The target was prophage P1 protein 11, a phage transcription regulator from Bacilli, and the sequence used may cover just one of its domains. The binder was a nanobody, numbered here sequentially along its chain.

Target sequence: MNHSELIVNRMYEYMREQNITLNRLADLSGITASTLSNIVNRNSVPKADTLYKICIGLNISLTEFFNFPPYNEVKKD

Starting nanobody: EVQLVESGGGVVQPGGSLRLSCVASRITGSILMMAWYRQTPGNQRDWLATILSNNNRYYADSVKGRFTVSRDNAKNTVYLQMNSLRPEDTALYYCRDEADDYWGQGTLVTVSS

This is the structural model for those sequences.
């Protein structure tokens, strides 16, 4: 699973827990609905400032959002 | 305006299978997040499954392993394959566009001997 898929999946998991739609999340985040839909559709990794806004909309921190593998660990050889 | 139409409901014996369809019309672009819910009389709608445009799928524990959600983007259609049906699966089944909170009218599934 690539990084874009990991991020979209994590975002959806929070949306499910909060029972909110993508367009509602866009409103809460202060970003356009098309910005969020492009993230879901294009399978591209959003920039950190966009992720920060999404996390505000979800009422969580960037740290909480990324508290799952591989982002909460460092792989060693 | 988006319209969602469910079909494929009917009467089936316990242990049987049905495939439901949800056709979306008047959409701009692709189906981003489509979910299936069901409702029994006097109760709230229960979430069952969701498919995302990246083809990730999510299932409620009550249907995991028995139900499969899939999509055909060319037809703007999402499917719910229901296997090993039980009498408690009897309900009105709805699809929901979770990007913009549109609902279909529902299709009835009855699981009875």

The site on the target was mostly helical, running from Glu5, Val8 and Asn9 past Tyr12, Met15 and Arg16 to Leu22 and Asn23, and taking in Ser37, Val40 and Asn41. Loops added Asn19, Ile20, Thr21 and Asn43. All structures and binding effects below were model predictions, and experiments might show something different. Each design was made from, and compared with, the best one so far, called the template.

L52P+D100E was predicted to weaken binding sharply. In the binder's CDR2, Leu52 had rested against target Tyr12, whereas proline lay against Val40. In CDR3, Glu100 kept the aspartate's hydrogen bond to target Asn23. Binder Leu32 also lost touch with Ser37 and Asn41. Proline may have strained the loop, but the two substitutions could not be judged separately.

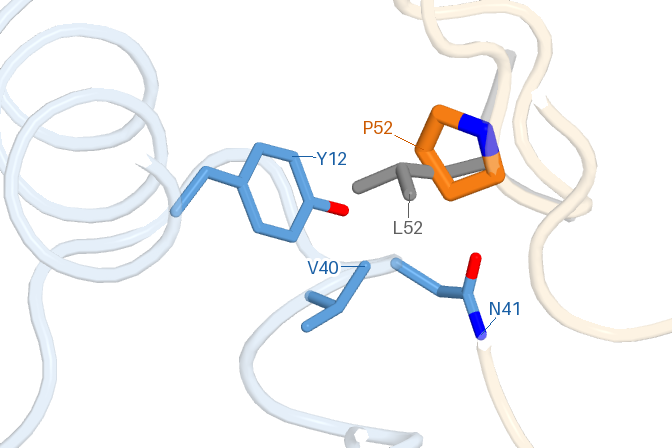
L52P near target Tyr12, Val40 and Asn41, with the old binder laid onto the new pose; in close-ups, old side chains are gray, new ones orange and target residues blue. Throughout, dashed lines are the polar contacts of just the one model drawn; the text goes by what most predictions agree on, which may be fewer bonds.

N56M+A99V was predicted to strengthen binding. Asn56 in CDR2 had touched and hydrogen-bonded to target Asn9, while the longer, nonpolar methionine lay along Glu5, Val8 and Asn9. In CDR3, Val99 kept the alanine's backbone-to-backbone bond with target Asn23, and its backbone now also bonded to Thr21. Wider coverage of the helix was a plausible benefit, though either substitution could have been responsible. The pair became the template.

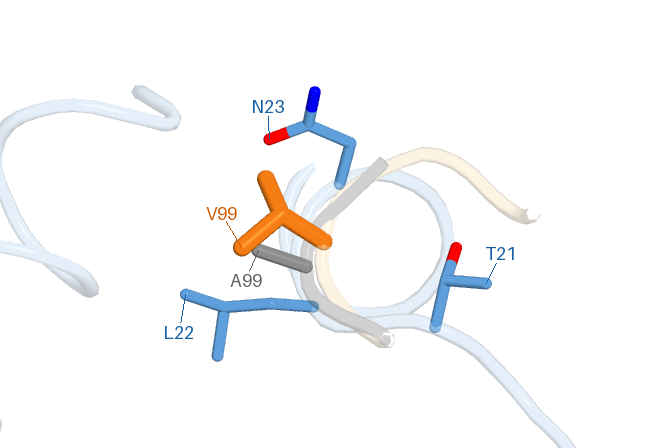
A99V beside target Thr21, Leu22 and Asn23.

With D101H, the model predicted stronger binding. This CDR3 aspartate had touched only target Thr21, but the histidine ring spread across Asn19, Ile20 and Thr21. Framework Trp47 of the binder also gained contact and a hydrogen bond with target Tyr12. The broader contact or the removal of a negative charge might have helped, and His101 was carried forward.

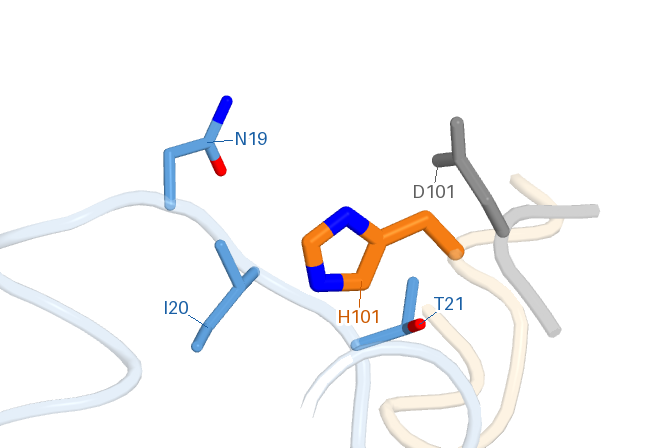
D101H against target Asn19, Ile20 and Thr21.

S53G left predicted binding about the same. Ser53 in CDR2 had hydrogen-bonded to target Asn41, and glycine did so through its backbone, suggesting that the hydroxyl was dispensable. The template kept its serine.

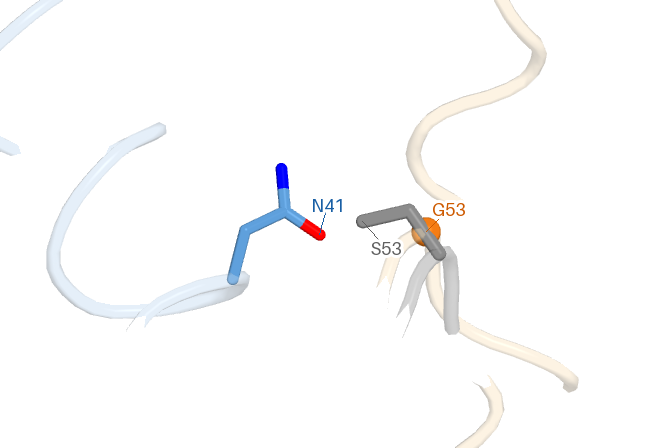
S53G next to target Asn41.

N54Y+R96G was predicted to weaken binding greatly. Asn54 in CDR2 had hydrogen-bonded to the backbone of target Val40, and tyrosine traded that bond for contact with Asn41 and Arg42. Arg96 in CDR3 had bonded to target Asn19, while glycine made no lasting contact. Binder Trp47 also came away from Tyr12. This design alone could not show which substitution mattered more.

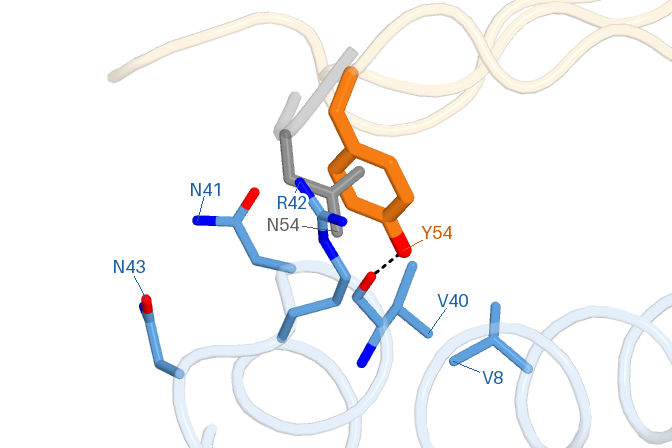
N54Y among target Val8, Val40, Asn41, Arg42 and Asn43.

For E98Y, the prediction was far weaker binding. Glu98 in CDR3 had lain against target Tyr12 and hydrogen-bonded to it, while its backbone paired with that of Leu22. With tyrosine, the model could not place the binder reliably. A bulky ring probably could not stand in for the slender carboxylate side chain.

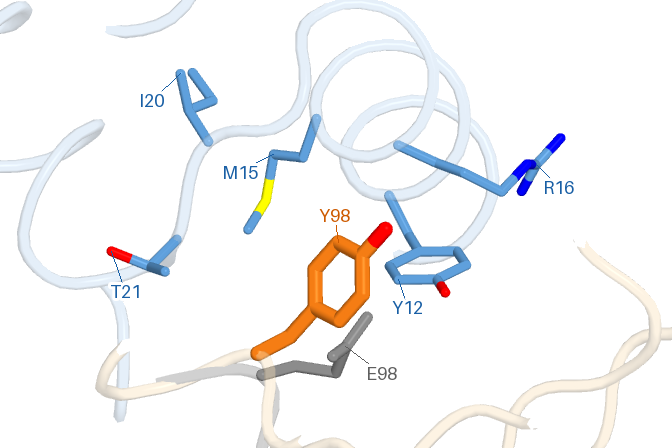
E98Y with target Tyr12, Met15, Arg16, Ile20 and Thr21.

A35F+E98D was also predicted to weaken binding severely. Ala35 in CDR1 had only grazed target Tyr12, the partner of binder Glu98, and the new complex was too uncertain to read contacts from. Phenylalanine may have crowded the tyrosine, or aspartate, with the same charge as glutamate but one carbon shorter, may have fallen short of it.

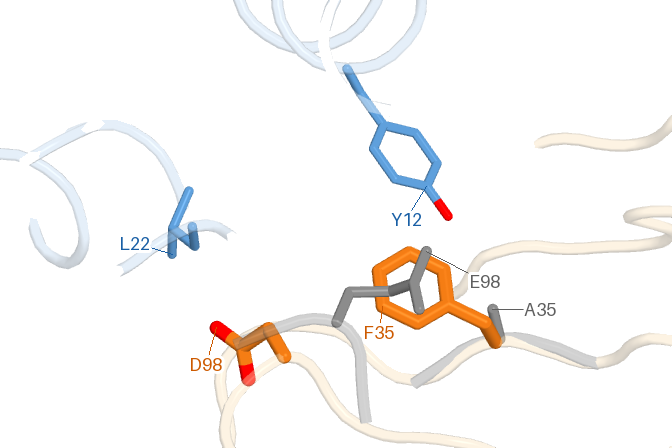
A35F+E98D laid onto the earlier design's pose, with target Tyr12 and Leu22.

L32I+H101D made little difference to predicted binding. Leu32 in CDR1 had covered target Ser37, Val40 and Asn41, but isoleucine reached only Val40. The restored Asp101 again touched just Thr21, and binder Trp47 lost its hold on Tyr12. New contacts from binder Met33 to Met15, and from Met56 and Tyr58 to Asn9, may have compensated. Given the earlier result with D101H, the effect of position 101 seemed to depend on its context. The template was unchanged.

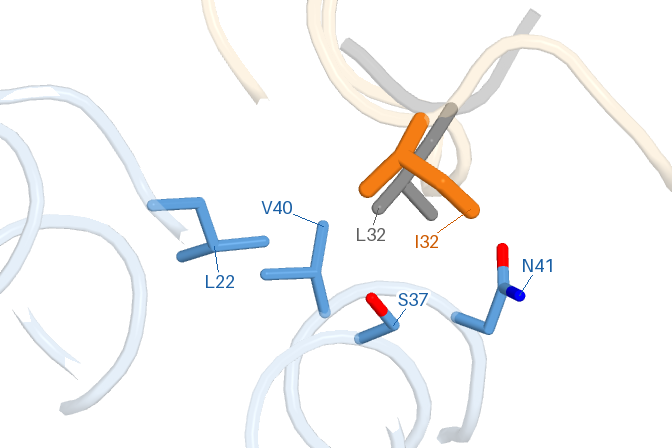
L32I near target Leu22, Ser37, Val40 and Asn41.

N54S was predicted to weaken binding markedly. The asparagine's hydrogen bond to the backbone of target Val40 disappeared and the binder shifted, leaving Ser54 only brushing Glu13 and binder Trp47 parted from Tyr12. Since serine is polar too, the amide's reach and geometry appeared to matter for holding CDR2 in place.

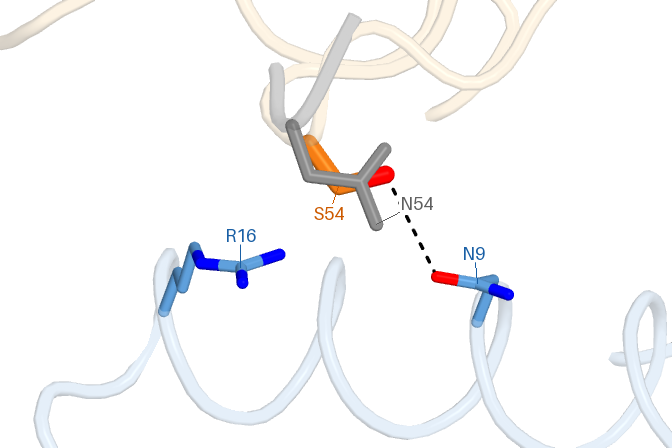
N54S with target Asn9 and Arg16, the old binder laid onto the new pose.

Predicted binding fell steeply with R96Y. The binder's arginine had hydrogen-bonded to target Asn19, but the tyrosine design had no dependable binding geometry. A rigid, neutral ring seemed a poor replacement for a flexible, positive side chain, although no new contacts were available to test that idea.

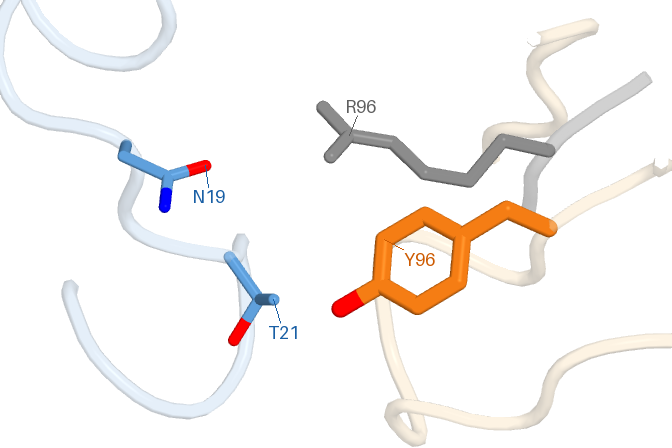
R96Y beside target Asn19 and Thr21.

L32D+D100E was expected to bind much more weakly. Where binder Leu32 had lain across target Ser37, Val40 and Asn41, aspartate scarcely reached Ser37 and Asn41. Glu100 preserved the hydrogen bond to Asn23. Putting a charge by a partly nonpolar patch was a likely cost, but D100E had now appeared in two unfavorable pairs and could not be cleared.

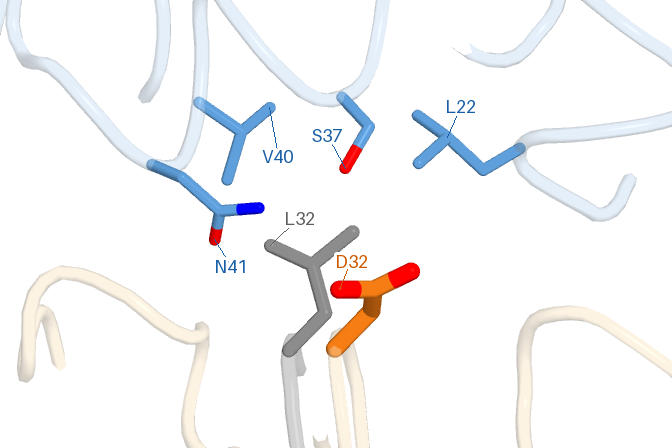
L32D facing target Leu22, Ser37, Val40 and Asn41.

E98S was predicted to weaken binding substantially. The glutamate's contacts with target Tyr12 and Leu22 gave way to a complex that the model could not settle. A small side chain had fared as poorly as a large one, which pointed to a need for glutamate's particular length and chemistry.

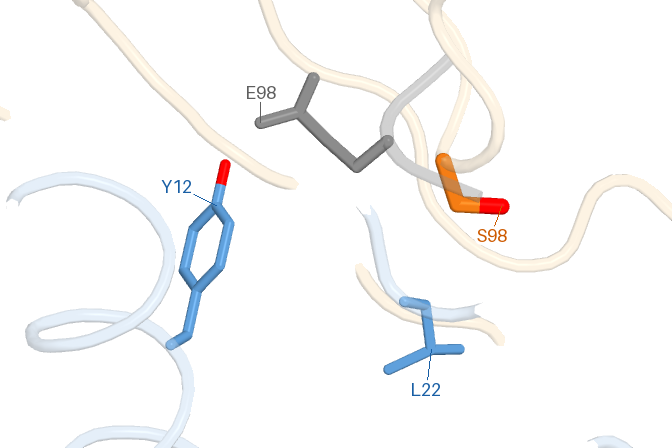
E98S laid onto the earlier design's pose, with target Tyr12 and Leu22.

L52K+N54D brought a large predicted weakening of binding. Both CDR2 residues had engaged target Val40, Leu52 through nonpolar contact and Asn54 through a bond to its backbone. No trustworthy placement emerged for the new design. Lysine would bring charge to a greasy contact, and aspartate lacks the amide's hydrogen-bond donor, so either could have been at fault.

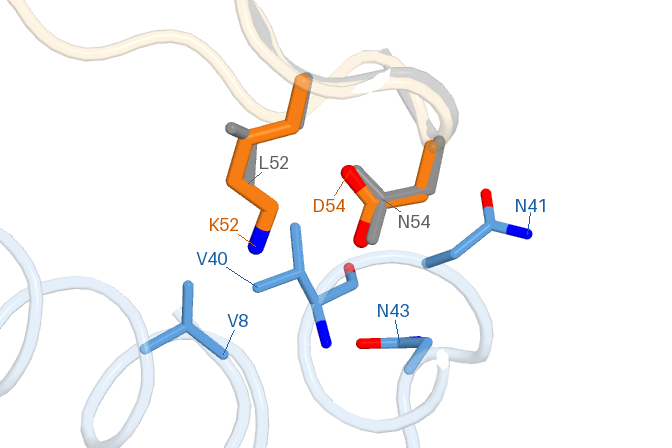
L52K+N54D laid onto the earlier design's pose, with target Val8, Val40, Asn41 and Asn43.

A35M+E98Y was likewise predicted to weaken binding heavily. It enlarged the binder's alanine at the edge of target Tyr12 and replaced the glutamate bonded to that ring, leaving the binder's position uncertain. E98Y had done as much by itself, so the result showed only that Met35 did not rescue it.

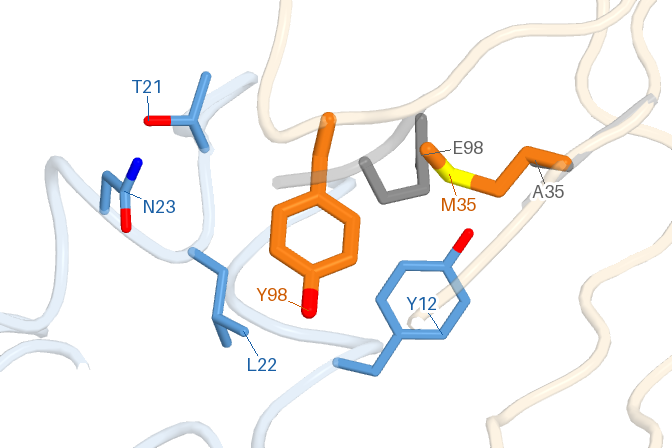
A35M+E98Y laid onto the earlier design's pose, with target Tyr12, Thr21, Leu22 and Asn23.

R96G on its own was predicted to weaken binding greatly. The hydrogen bond to target Asn19 vanished, glycine found no stable partner, and binder Trp47 lost Tyr12. Added contacts from binder Met33 to Met15 and Leu22 did not make up for the change. Removing the arginine was thus enough to account for the earlier result with N54Y+R96G, leaving the effect of Tyr54 unknown.

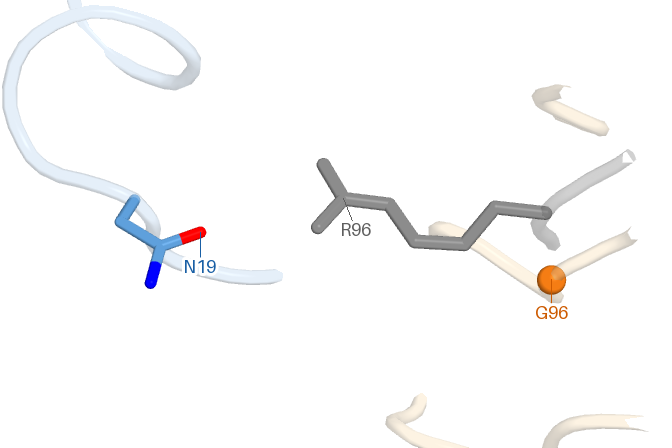
R96G near target Asn19.

Y58M was predicted to strengthen binding. Tyr58 in CDR2 had touched target Met1 and Asn9 and hydrogen-bonded to the backbone of Glu5. Methionine gave up that bond and settled against Asn9 and Tyr12, while nearby binder Met56 exchanged contact with Met1 for Val8. A flexible, nonpolar chain apparently fitted this helix face better than a rigid ring, and the design became the template.

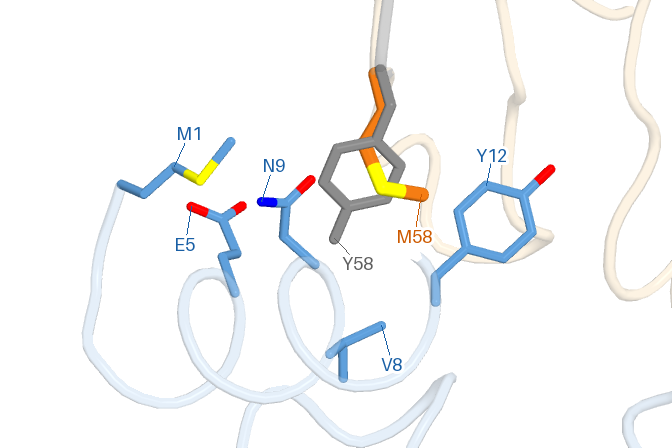
Y58M alongside target Met1, Glu5, Val8, Asn9 and Tyr12.

T50Y+V99A was predicted to weaken binding. Thr50 in CDR2 had both touched and hydrogen-bonded to target Tyr12. Tyrosine kept the contact but bonded to Asn9 instead, and binder Met58 lost Tyr12. Ala99 retained the backbone pairing with target Asn23 and added backbone bonds to Thr21 and Asn23. Crowding around Tyr12 may have outweighed these bonds, though losing the valine could also have contributed.

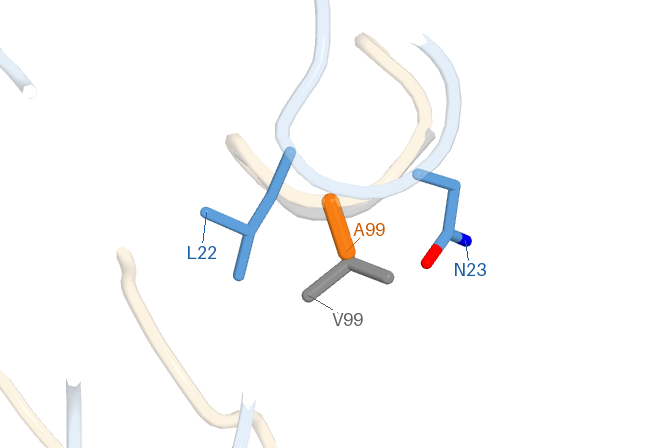
V99A beside target Leu22 and Asn23.

T50S gave weaker predicted binding. Serine kept both the threonine's contact and its hydrogen bond with target Tyr12, so its own interactions did not explain the drop. Binder Trp47 did lose Tyr12, hinting that the threonine's methyl group helped organize the side chains around that ring.

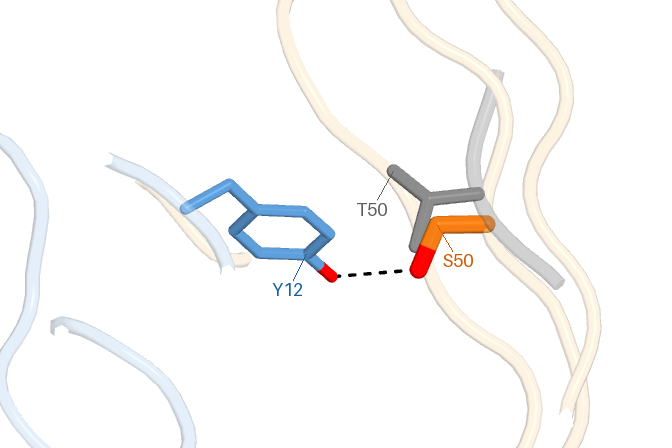
T50S against target Tyr12.

H101G had no clear effect on predicted binding. The histidine had covered target Asn19, Ile20 and Thr21, whereas glycine only skimmed Thr21, and binder Arg96 lost its bond to Asn19. Neither the ring's contacts nor that bond therefore seemed essential, and the arginine's importance may have lain in supporting CDR3. The template kept His101.

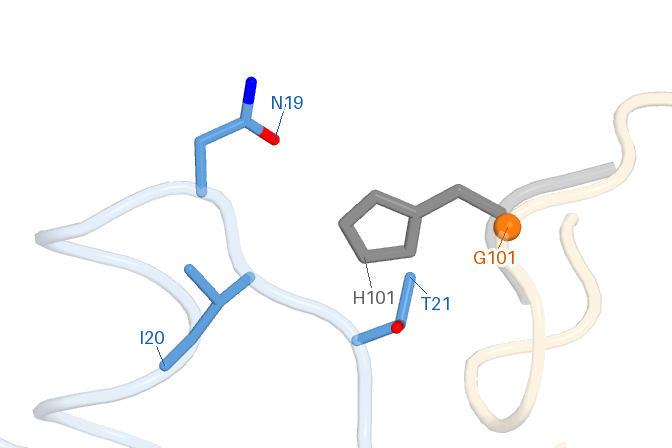
H101G near target Asn19, Ile20 and Thr21.

The best design overall carried N56M+Y58M+A99V+D101H. It was predicted to bind far more strongly than the starting nanobody, and its interface was modelled with confidence.

Final nanobody: EVQLVESGGGVVQPGGSLRLSCVASRITGSILMMAWYRQTPGNQRDWLATILSNNMRMYADSVKGRFTVSRDNAKNTVYLQMNSLRPEDTALYYCRDEVDHYWGQGTLVTVSS

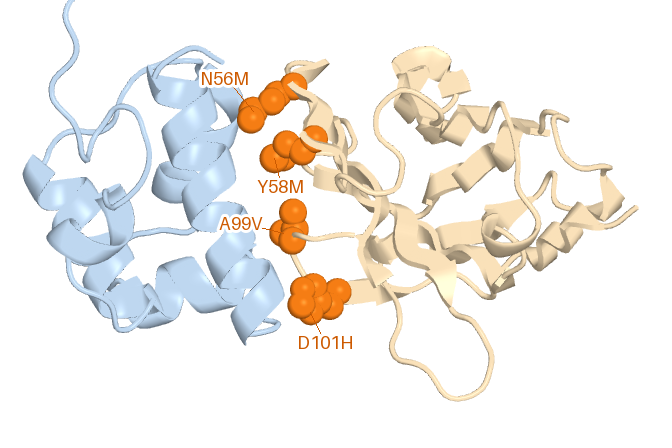
The whole final complex, with the target pale blue, the binder pale orange and the side chains that differ from the start as orange spheres.

The predictions favored a binder that surrounded target Tyr12, with Glu98, Thr50 and Trp47 supplying hydrogen bonds and close contact, and Met33 and Met58 adding nonpolar cover. Glutamate at 98 and arginine at 96 fared far better than any replacement tried, and threonine was preferred at 50. Along the helix from target Glu5 to Tyr12, flexible nonpolar side chains were favored, with methionine supported directly at 58 and as part of a pair at 56.

Around target Val40 and Asn41, the preferred binder offered nonpolar side chains at 32 and 52 and an asparagine at 54 to reach the target's backbone. At target Leu22 and Asn23, it paired backbones through positions 98 and 99 and added a hydrogen bond from Asp100. Positions 53 and 101 were more forgiving, each accepting glycine. The predictions argued against replacing Glu98 or Arg96 and against shortening Asn54 or Thr50. Less firmly, because these were only tried in pairs, they also disfavored charge at 32 or 52, proline at 52, bulk at 35 or 50, and glutamate at 100.